# Fitting a helical minibinder to archaeal ribosomal protein uL18

The starting design is a 63-residue minibinder that lays its first and third helices against uL18, a protein of the archaeal large ribosomal subunit.

Target sequence: MSSGKKYTVMYRRKMERKTNYRKRVKYLSSRIPRVVIRNHTNNIILQLILFNNDHDQVIITTHSSQLKKFGWPYHRGNIPSAYLSGYLFGKKIINKKINKVVIDLGIFSPNKKSRPYAAIKGLIDAGVETNQSNEKIFPDKSKIHGDHIRDYFTKINAINKIQFSTYQQKNLDMNKIGVVVDQIKSIIDKEK

Starting binder sequence: DEKALLNFAQQSMNLYDDAATLEEFERDVDELLARFKEKVHDPKLREMARQIAEALKEMYRNQ

Binder helix 1 runs from target F164, past H75 and T41, to R115, which forms a salt bridge with binder D18. Helix 3 lies along the target helix bearing Y152, K155, I156 and I159.

Every structure and binding outcome here is computed, and none has been measured. Each round mutates the binder and compares the variant with the baseline, the best design so far.

## Round 1: N7Q

Binder N7, in helix 1, has no steady contact with the target. The model suggests that N7Q raises affinity, and the variant becomes the baseline.

Q7 finds no steady partner either, but the pose shifts. Binder L6 and A9 meet target Q163 and binder E2 meets I162, while L6 leaves F164 and A9 loses its backbone hydrogen bond to Y152. These contacts do not clearly explain the gain.

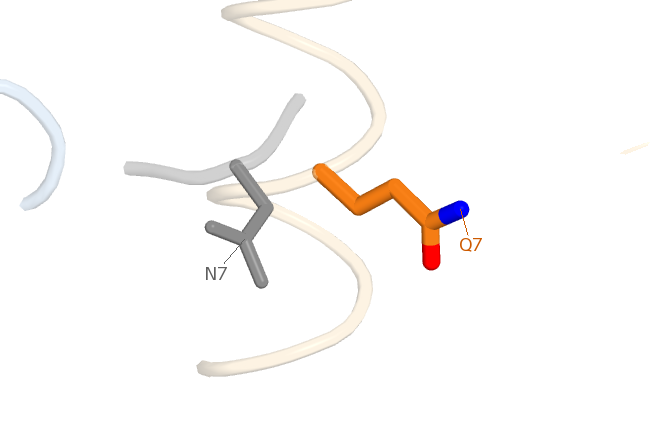
N7Q, with the old side chain gray and the new one orange; target residues, blue in these close-ups, are too distant to appear here. Each close-up shows one of several predicted models, with close polar atoms joined by dashes; the text counts only contacts that most of the models share.

## Round 2: M13Y

Binder M13, in helix 1, rests against target I149 and Y152. Swap in tyrosine and the predicted binding is far weaker, so methionine stays.

The model cannot place the variant reliably. A rigid aromatic ring is probably too bulky for a space that flexible methionine can adapt to.

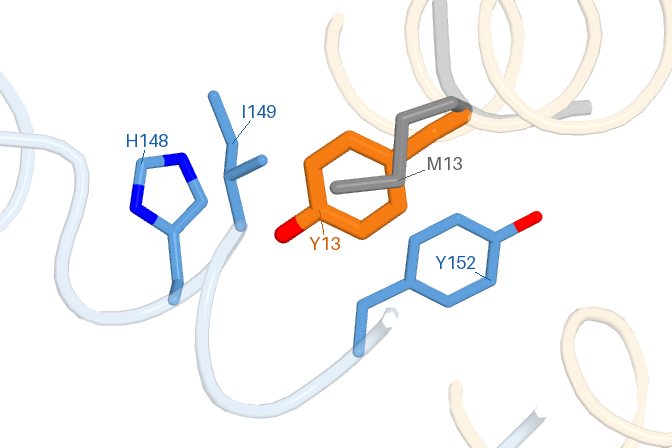
M13Y beside target H148, I149 and Y152.

## Round 3: D17A and I52S

Binder D17, in helix 1, lies against target I79 and hydrogen-bonds to H148. Binder I52, in helix 3, grazes target Y152, I156 and N160. Against the baseline, the double mutant is predicted to bind more weakly, and it is set aside.

A17 still touches I79 but cannot bond to H148, while S52 hydrogen-bonds to target Y152 and Q163. The cost could lie in the lost carboxylate, the lost hydrophobic bulk, or both.

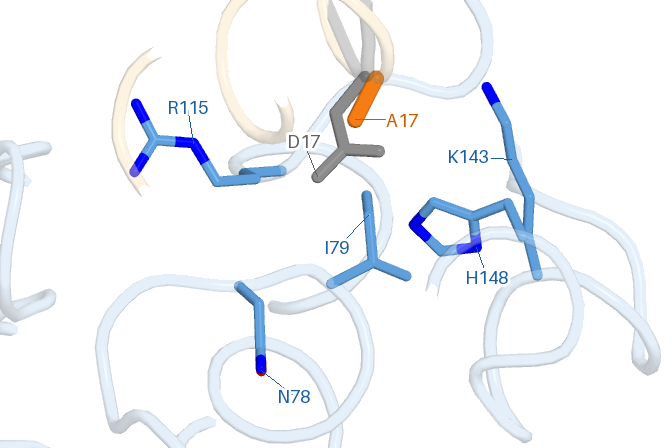
D17A among target N78, I79, R115, K143 and H148.

## Round 4: A20L

Binder A20, in the loop after helix 1, touches target N111. A20L and the baseline come out about equivalent in predicted binding, so alanine remains.

Leucine touches the same asparagine and gains no other partner. This polar target loop seems to offer little for a larger hydrophobic group to cover.

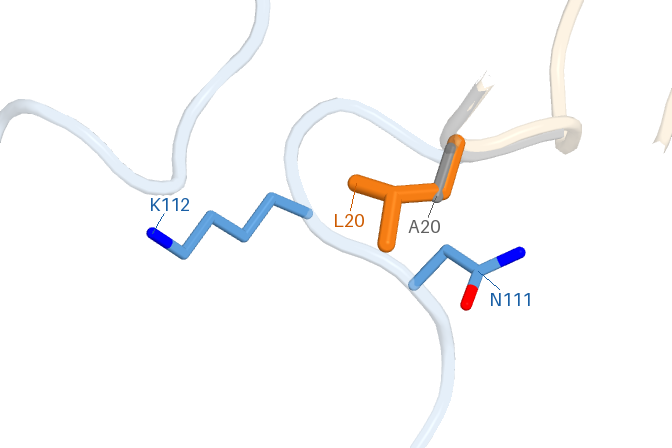
A20L near target N111 and K112.

## Round 5: D17L and I52F

This pair again replaces binder D17, the partner of target I79 and H148, and binder I52, which brushes Y152, I156 and N160. Following these mutations, modelled binding is greatly reduced, and neither is kept.

No dependable pose emerges. Leucine puts a nonpolar group where a hydrogen bond was, and phenylalanine may crowd the target helix, but their effects cannot be separated.

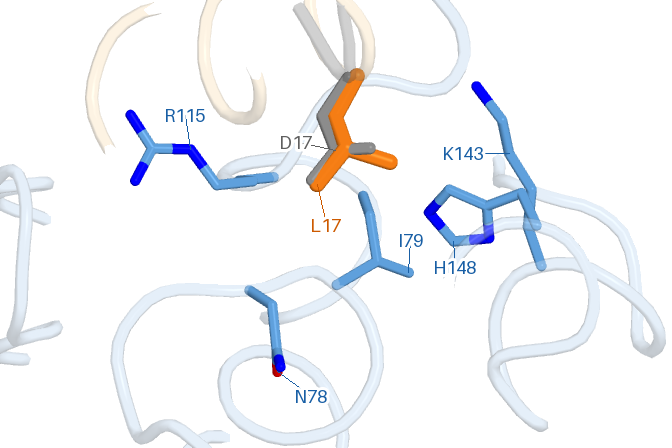
D17L, with the variant laid onto the earlier pose, among target N78, I79, R115, K143 and H148.

## Round 6: M13V

Binder M13, against target I149 and Y152, now becomes valine. The model suggests that affinity stays about where it was, and the baseline is unchanged.

V13 keeps only Y152. The pose shifts, bringing binder Q11 and N14 into hydrogen bonds with target N42 and the G77 backbone, respectively. Taken with M13Y, this suggests that the site accepts a smaller hydrophobic residue more readily than a larger one.

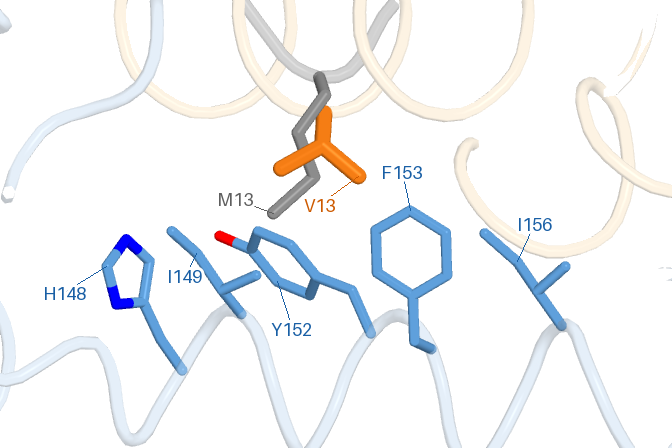
M13V with target H148, I149, Y152, F153 and I156.

## Round 7: E2I and Q11L

In helix 1, binder E2 touches target I162 and binder Q11 touches T41. With both made hydrophobic, the design ends up a weaker predicted binder and is dropped.

I2 lies against target Y167, and L11 remains on T41. Leucine cannot hydrogen-bond to this polar target loop, which may matter, but the contacts do not assign the loss to either mutation.

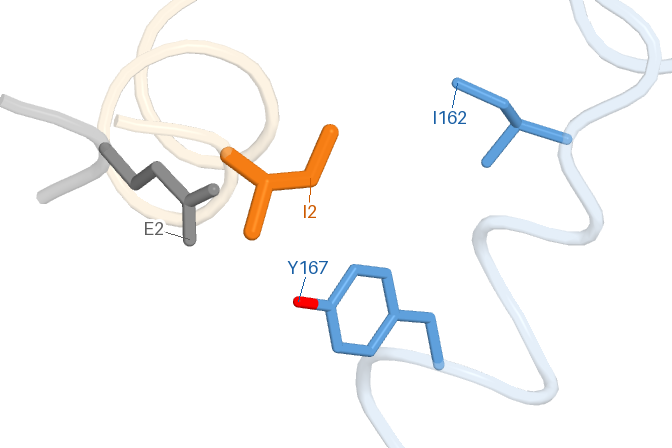
E2I with target I162 and Y167.

## Round 8: D17Y and D18W

Binder D17 bonds to target H148. Its neighbor D18 touches target S114, forms a salt bridge with R115, and makes hydrogen bonds to N111 and the R115 backbone. Compared with the baseline, the aromatic variant is expected to bind far more weakly, so both aspartates stay.

Its placement is uncertain. Large rings replace small acids beside an arginine, so crowding and lost charge pairing are both plausible causes.

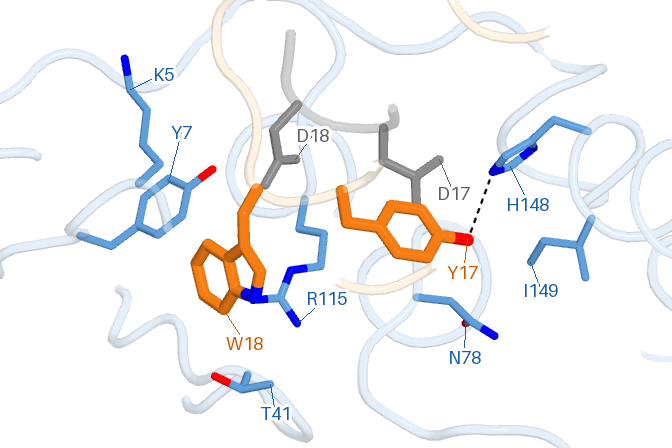
D17Y and D18W with target residues including T41, N78, R115, H148 and I149.

## Round 9: D17S

Binder D17, next to target I79 and H148, is now changed alone. For D17S versus the baseline, the prediction is much weaker binding, and the mutation is discarded.

The model finds no convincing arrangement for the complex. Serine is small, so crowding is unlikely; aspartate's charge and reach probably matter. Why the earlier variant containing D17A held a pose remains unexplained.

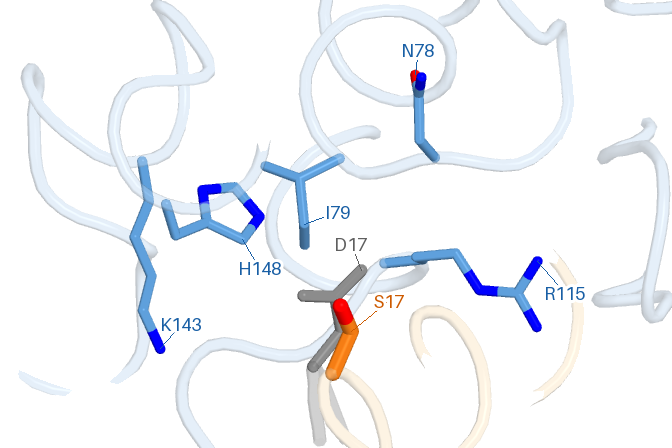
D17S among target N78, I79, R115, K143 and H148.

## Round 10: N14W and A19L

Binder N14, in helix 1, hydrogen-bonds to target R115 and the T41 backbone, while binder A19, in the loop, skims N111. After these mutations, computed binding is reduced, and the baseline stands.

In a shifted pose, W14 leans on target H75, and L19 touches S114 and bonds to N111 through its backbone. The new contacts may not repay the loss of asparagine's hydrogen bonds, though either mutation could be responsible.

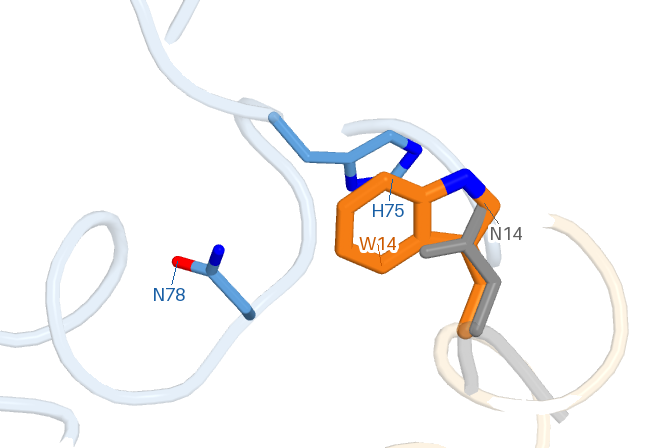
N14W near target H75 and N78, with the old binder laid onto the new pose.

## Round 11: Q10W

Binder Q10, in helix 1, touches target T41 and hydrogen-bonds to H75. The model suggests that Q10W leaves affinity higher than before, and it joins the baseline.

Tryptophan keeps contact with H75 and reaches target N78, I149, F153 and M174. The pose shifts, settling binder L5 and L6 against target F164, with L6 also on Y167. The broad indole ring probably fills a largely hydrophobic pocket that glutamine left open.

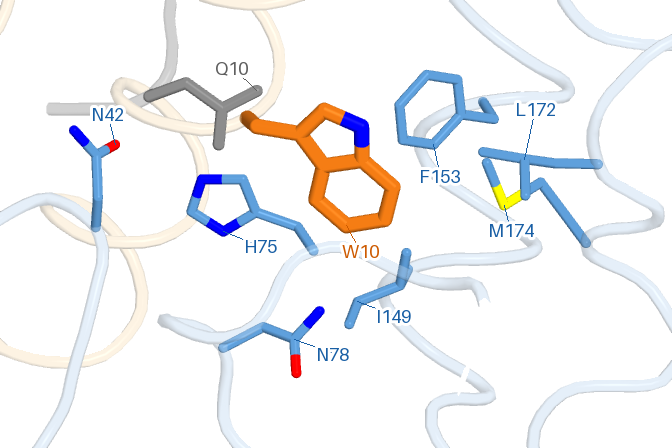
Q10W with target residues including H75, N78, I149, F153 and M174.

## Round 12: Q11E and N14D

Binder Q11 touches target T41, while binder N14 lies against R115 and bonds to the T41 backbone. Exchange both amides for acids and the design is a stronger predicted binder, so both are carried forward.

E11 keeps T41 and hydrogen-bonds to target N42. D14 bonds to target H75 and the N42 backbone and touches G77. Binder Q7 also gains a bond to N42, and binder D17 one to the I79 backbone. This richer network is a likely reason, although the credit belongs to the pair.

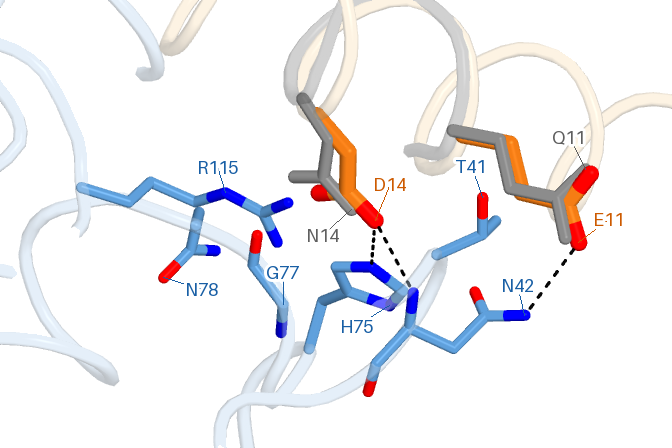
Q11E and N14D with target T41, N42, H75, G77, N78 and R115.

## Round 13: Q51K

Binder Q51, in helix 3, rests on target I159. Set against the baseline, the Q51K variant is predicted to bind far more weakly, and glutamine is retained.

Lysine still touches I159, but the pose shifts: binder L6 leaves target F153 and F164, and binder Q7 loses N42. Repulsion from nearby target K155 is conceivable, but the local contacts do not explain so large a loss.

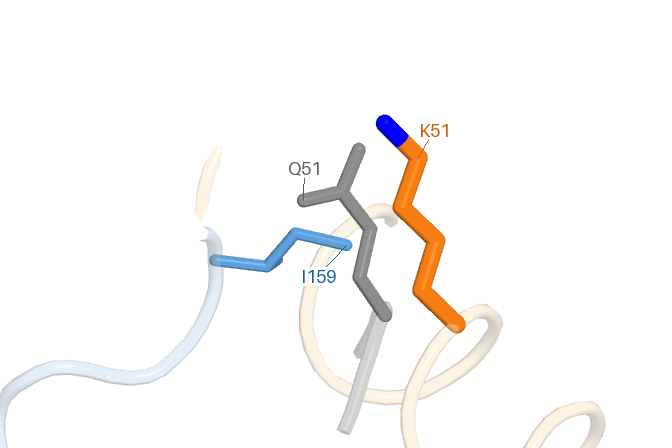
Q51K beside target I159.

## Round 14: A9R and D17N

Binder A9, in helix 1, makes a backbone hydrogen bond to target Y152. Binder D17 now touches target I79 and R115 and bonds to H148 and the I79 backbone. The pair is computed to bind much more weakly than the baseline and is not kept.

The variant cannot be positioned with confidence. Arginine may be too long for alanine's space, and asparagine keeps aspartate's shape but loses its charge. Either could be enough.

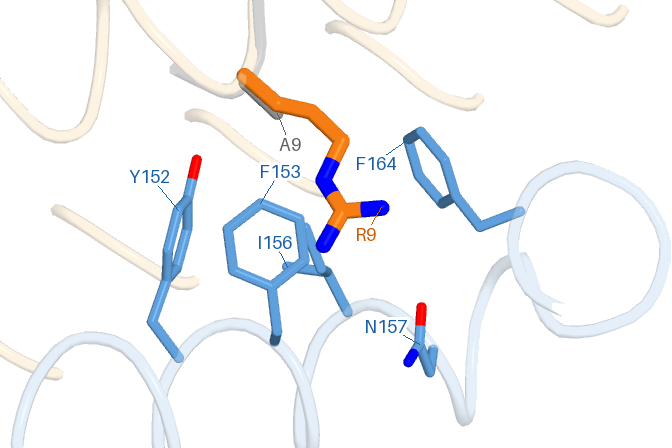
A9R, with the variant laid onto the earlier pose, near target Y152, F153, I156, N157 and F164.

## Round 15: W10N

Binder W10 sits against target H75, I149, F153 and M174. Following W10N, predicted binding is reduced, so tryptophan stays.

Asparagine reaches only H75, and binder Q7 loses its bond to target N42. Both amides seen at position 10 fare worse than tryptophan, supporting the idea that this pocket rewards a large nonpolar surface.

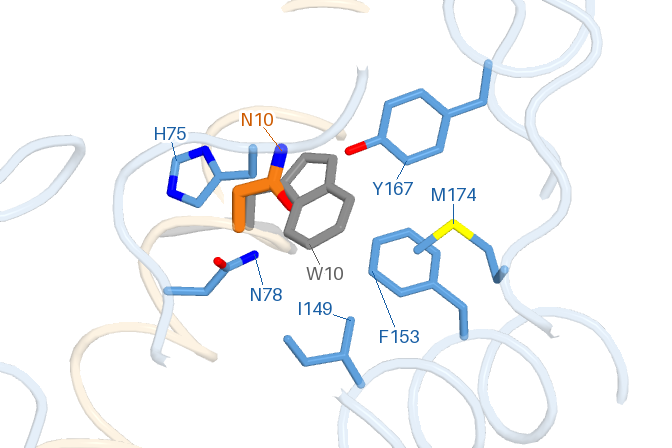
W10N with target H75, N78, I149, F153, Y167 and M174.

## Round 16: L5A and A19G

Binder L5, in helix 1, lies on target F164, and binder A19 lightly brushes N111. The model suggests that trimming both leaves affinity about the same, and the baseline is retained.

A5 only grazes F164, and G19 skims target N111 and S114. Elsewhere, binder A9 gains target F153 while binder D18 loses some hydrogen bonds. Neither trimmed side chain appears essential, although these adjustments could mask a cost.

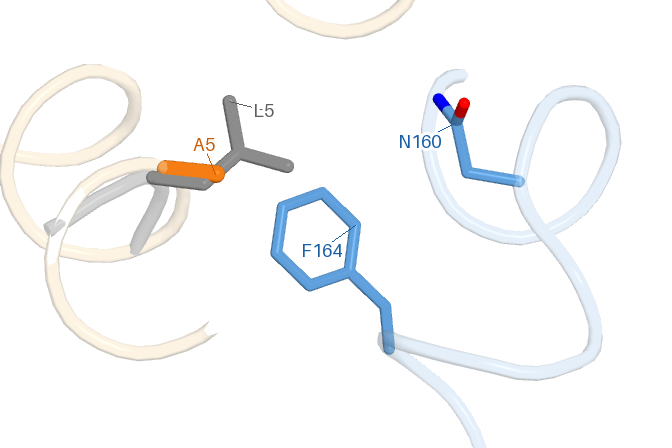
L5A near target N160 and F164.

## Round 17: E2L and A55V

Binder E2 now touches target Q163, and binder A55, in helix 3, touches K155. Swap in leucine and valine and the modelled binding is stronger, making this the new baseline.

L2 makes only glancing contact with target I162. V55 keeps K155 and adds I156, while binder E58 loses its salt bridge to K155. Fuller hydrophobic packing at position 55 is a plausible reason, but neither mutation is tested alone.

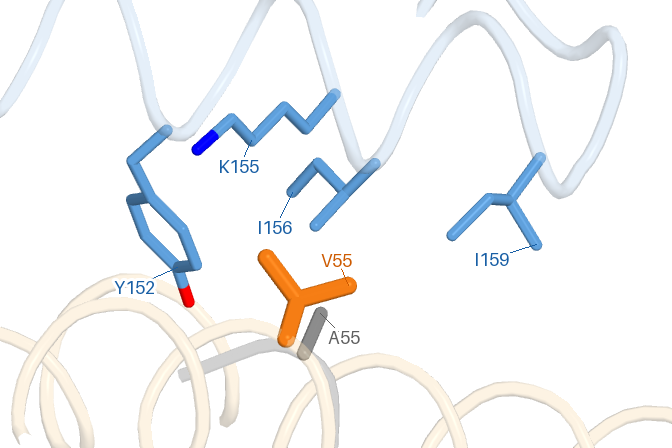
A55V with target Y152, K155, I156 and I159.

## Round 18: V55L

Binder V55 lies against target K155 and I156. Between the V55L variant and the baseline, predicted binding is about the same, so valine remains.

Leucine also reaches target Y152, but binder M59 loses contact with K155. The extra bulk may simply redistribute packing over a surface that is already covered.

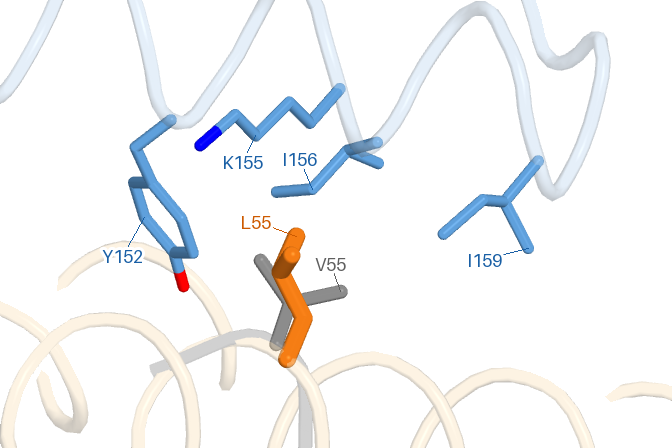
V55L with target Y152, K155, I156 and I159.

## The resulting design

The best design overall carries E2L, N7Q, Q10W, Q11E, N14D and A55V. It is predicted to bind far better than the starting design, with a confidently modelled interface.

Final binder sequence: DLKALLQFAWESMDLYDDAATLEEFERDVDELLARFKEKVHDPKLREMARQIAEVLKEMYRNQ

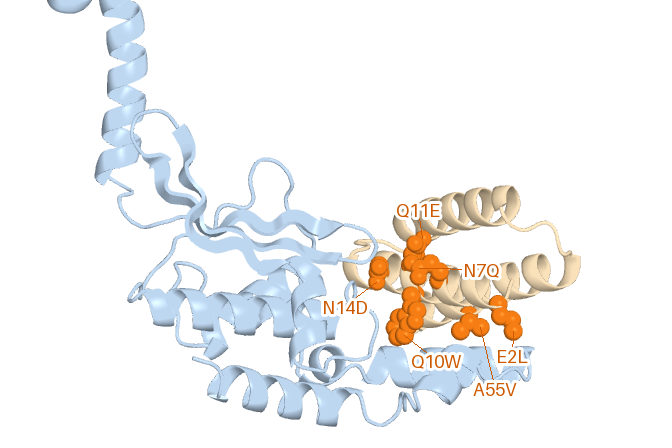
The whole final complex, with the target pale blue, the binder pale orange, and side chains that differ from the start as orange spheres.

## What this target wants

The predictions favor a first helix that offers both hydrophobic and acidic contacts. Tryptophan at binder position 10 has the most direct support, lying against target H75, I149, F153 and M174. Binder L6 extends this packing to target F164 and Y167. Position 13 suits methionine or valine against target Y152, but not tyrosine.

The target's polar loops favor acids in these models. Binder E11 and D14, supported as a pair, engage target N42 and H75, with binder Q7 also bonding to N42. Binder D17 bonds to target H148 and the I79 backbone, and binder D18 pairs with R115. Every variant lacking D17 has weaker predicted binding, although only serine is tested alone.

On helix 3, the predictions favor aliphatic side chains along target Y152, K155 and I156: binder I52, L56 and M59, with valine or leucine at 55. They argue against lysine at binder position 51 and, less directly because the mutations come in pairs, against arginine at 9 and aromatic rings at 14, 17, 18 and 52. Binder positions 5, 19 and 20 appear more tolerant, and extra bulk at 20 brings no predicted gain.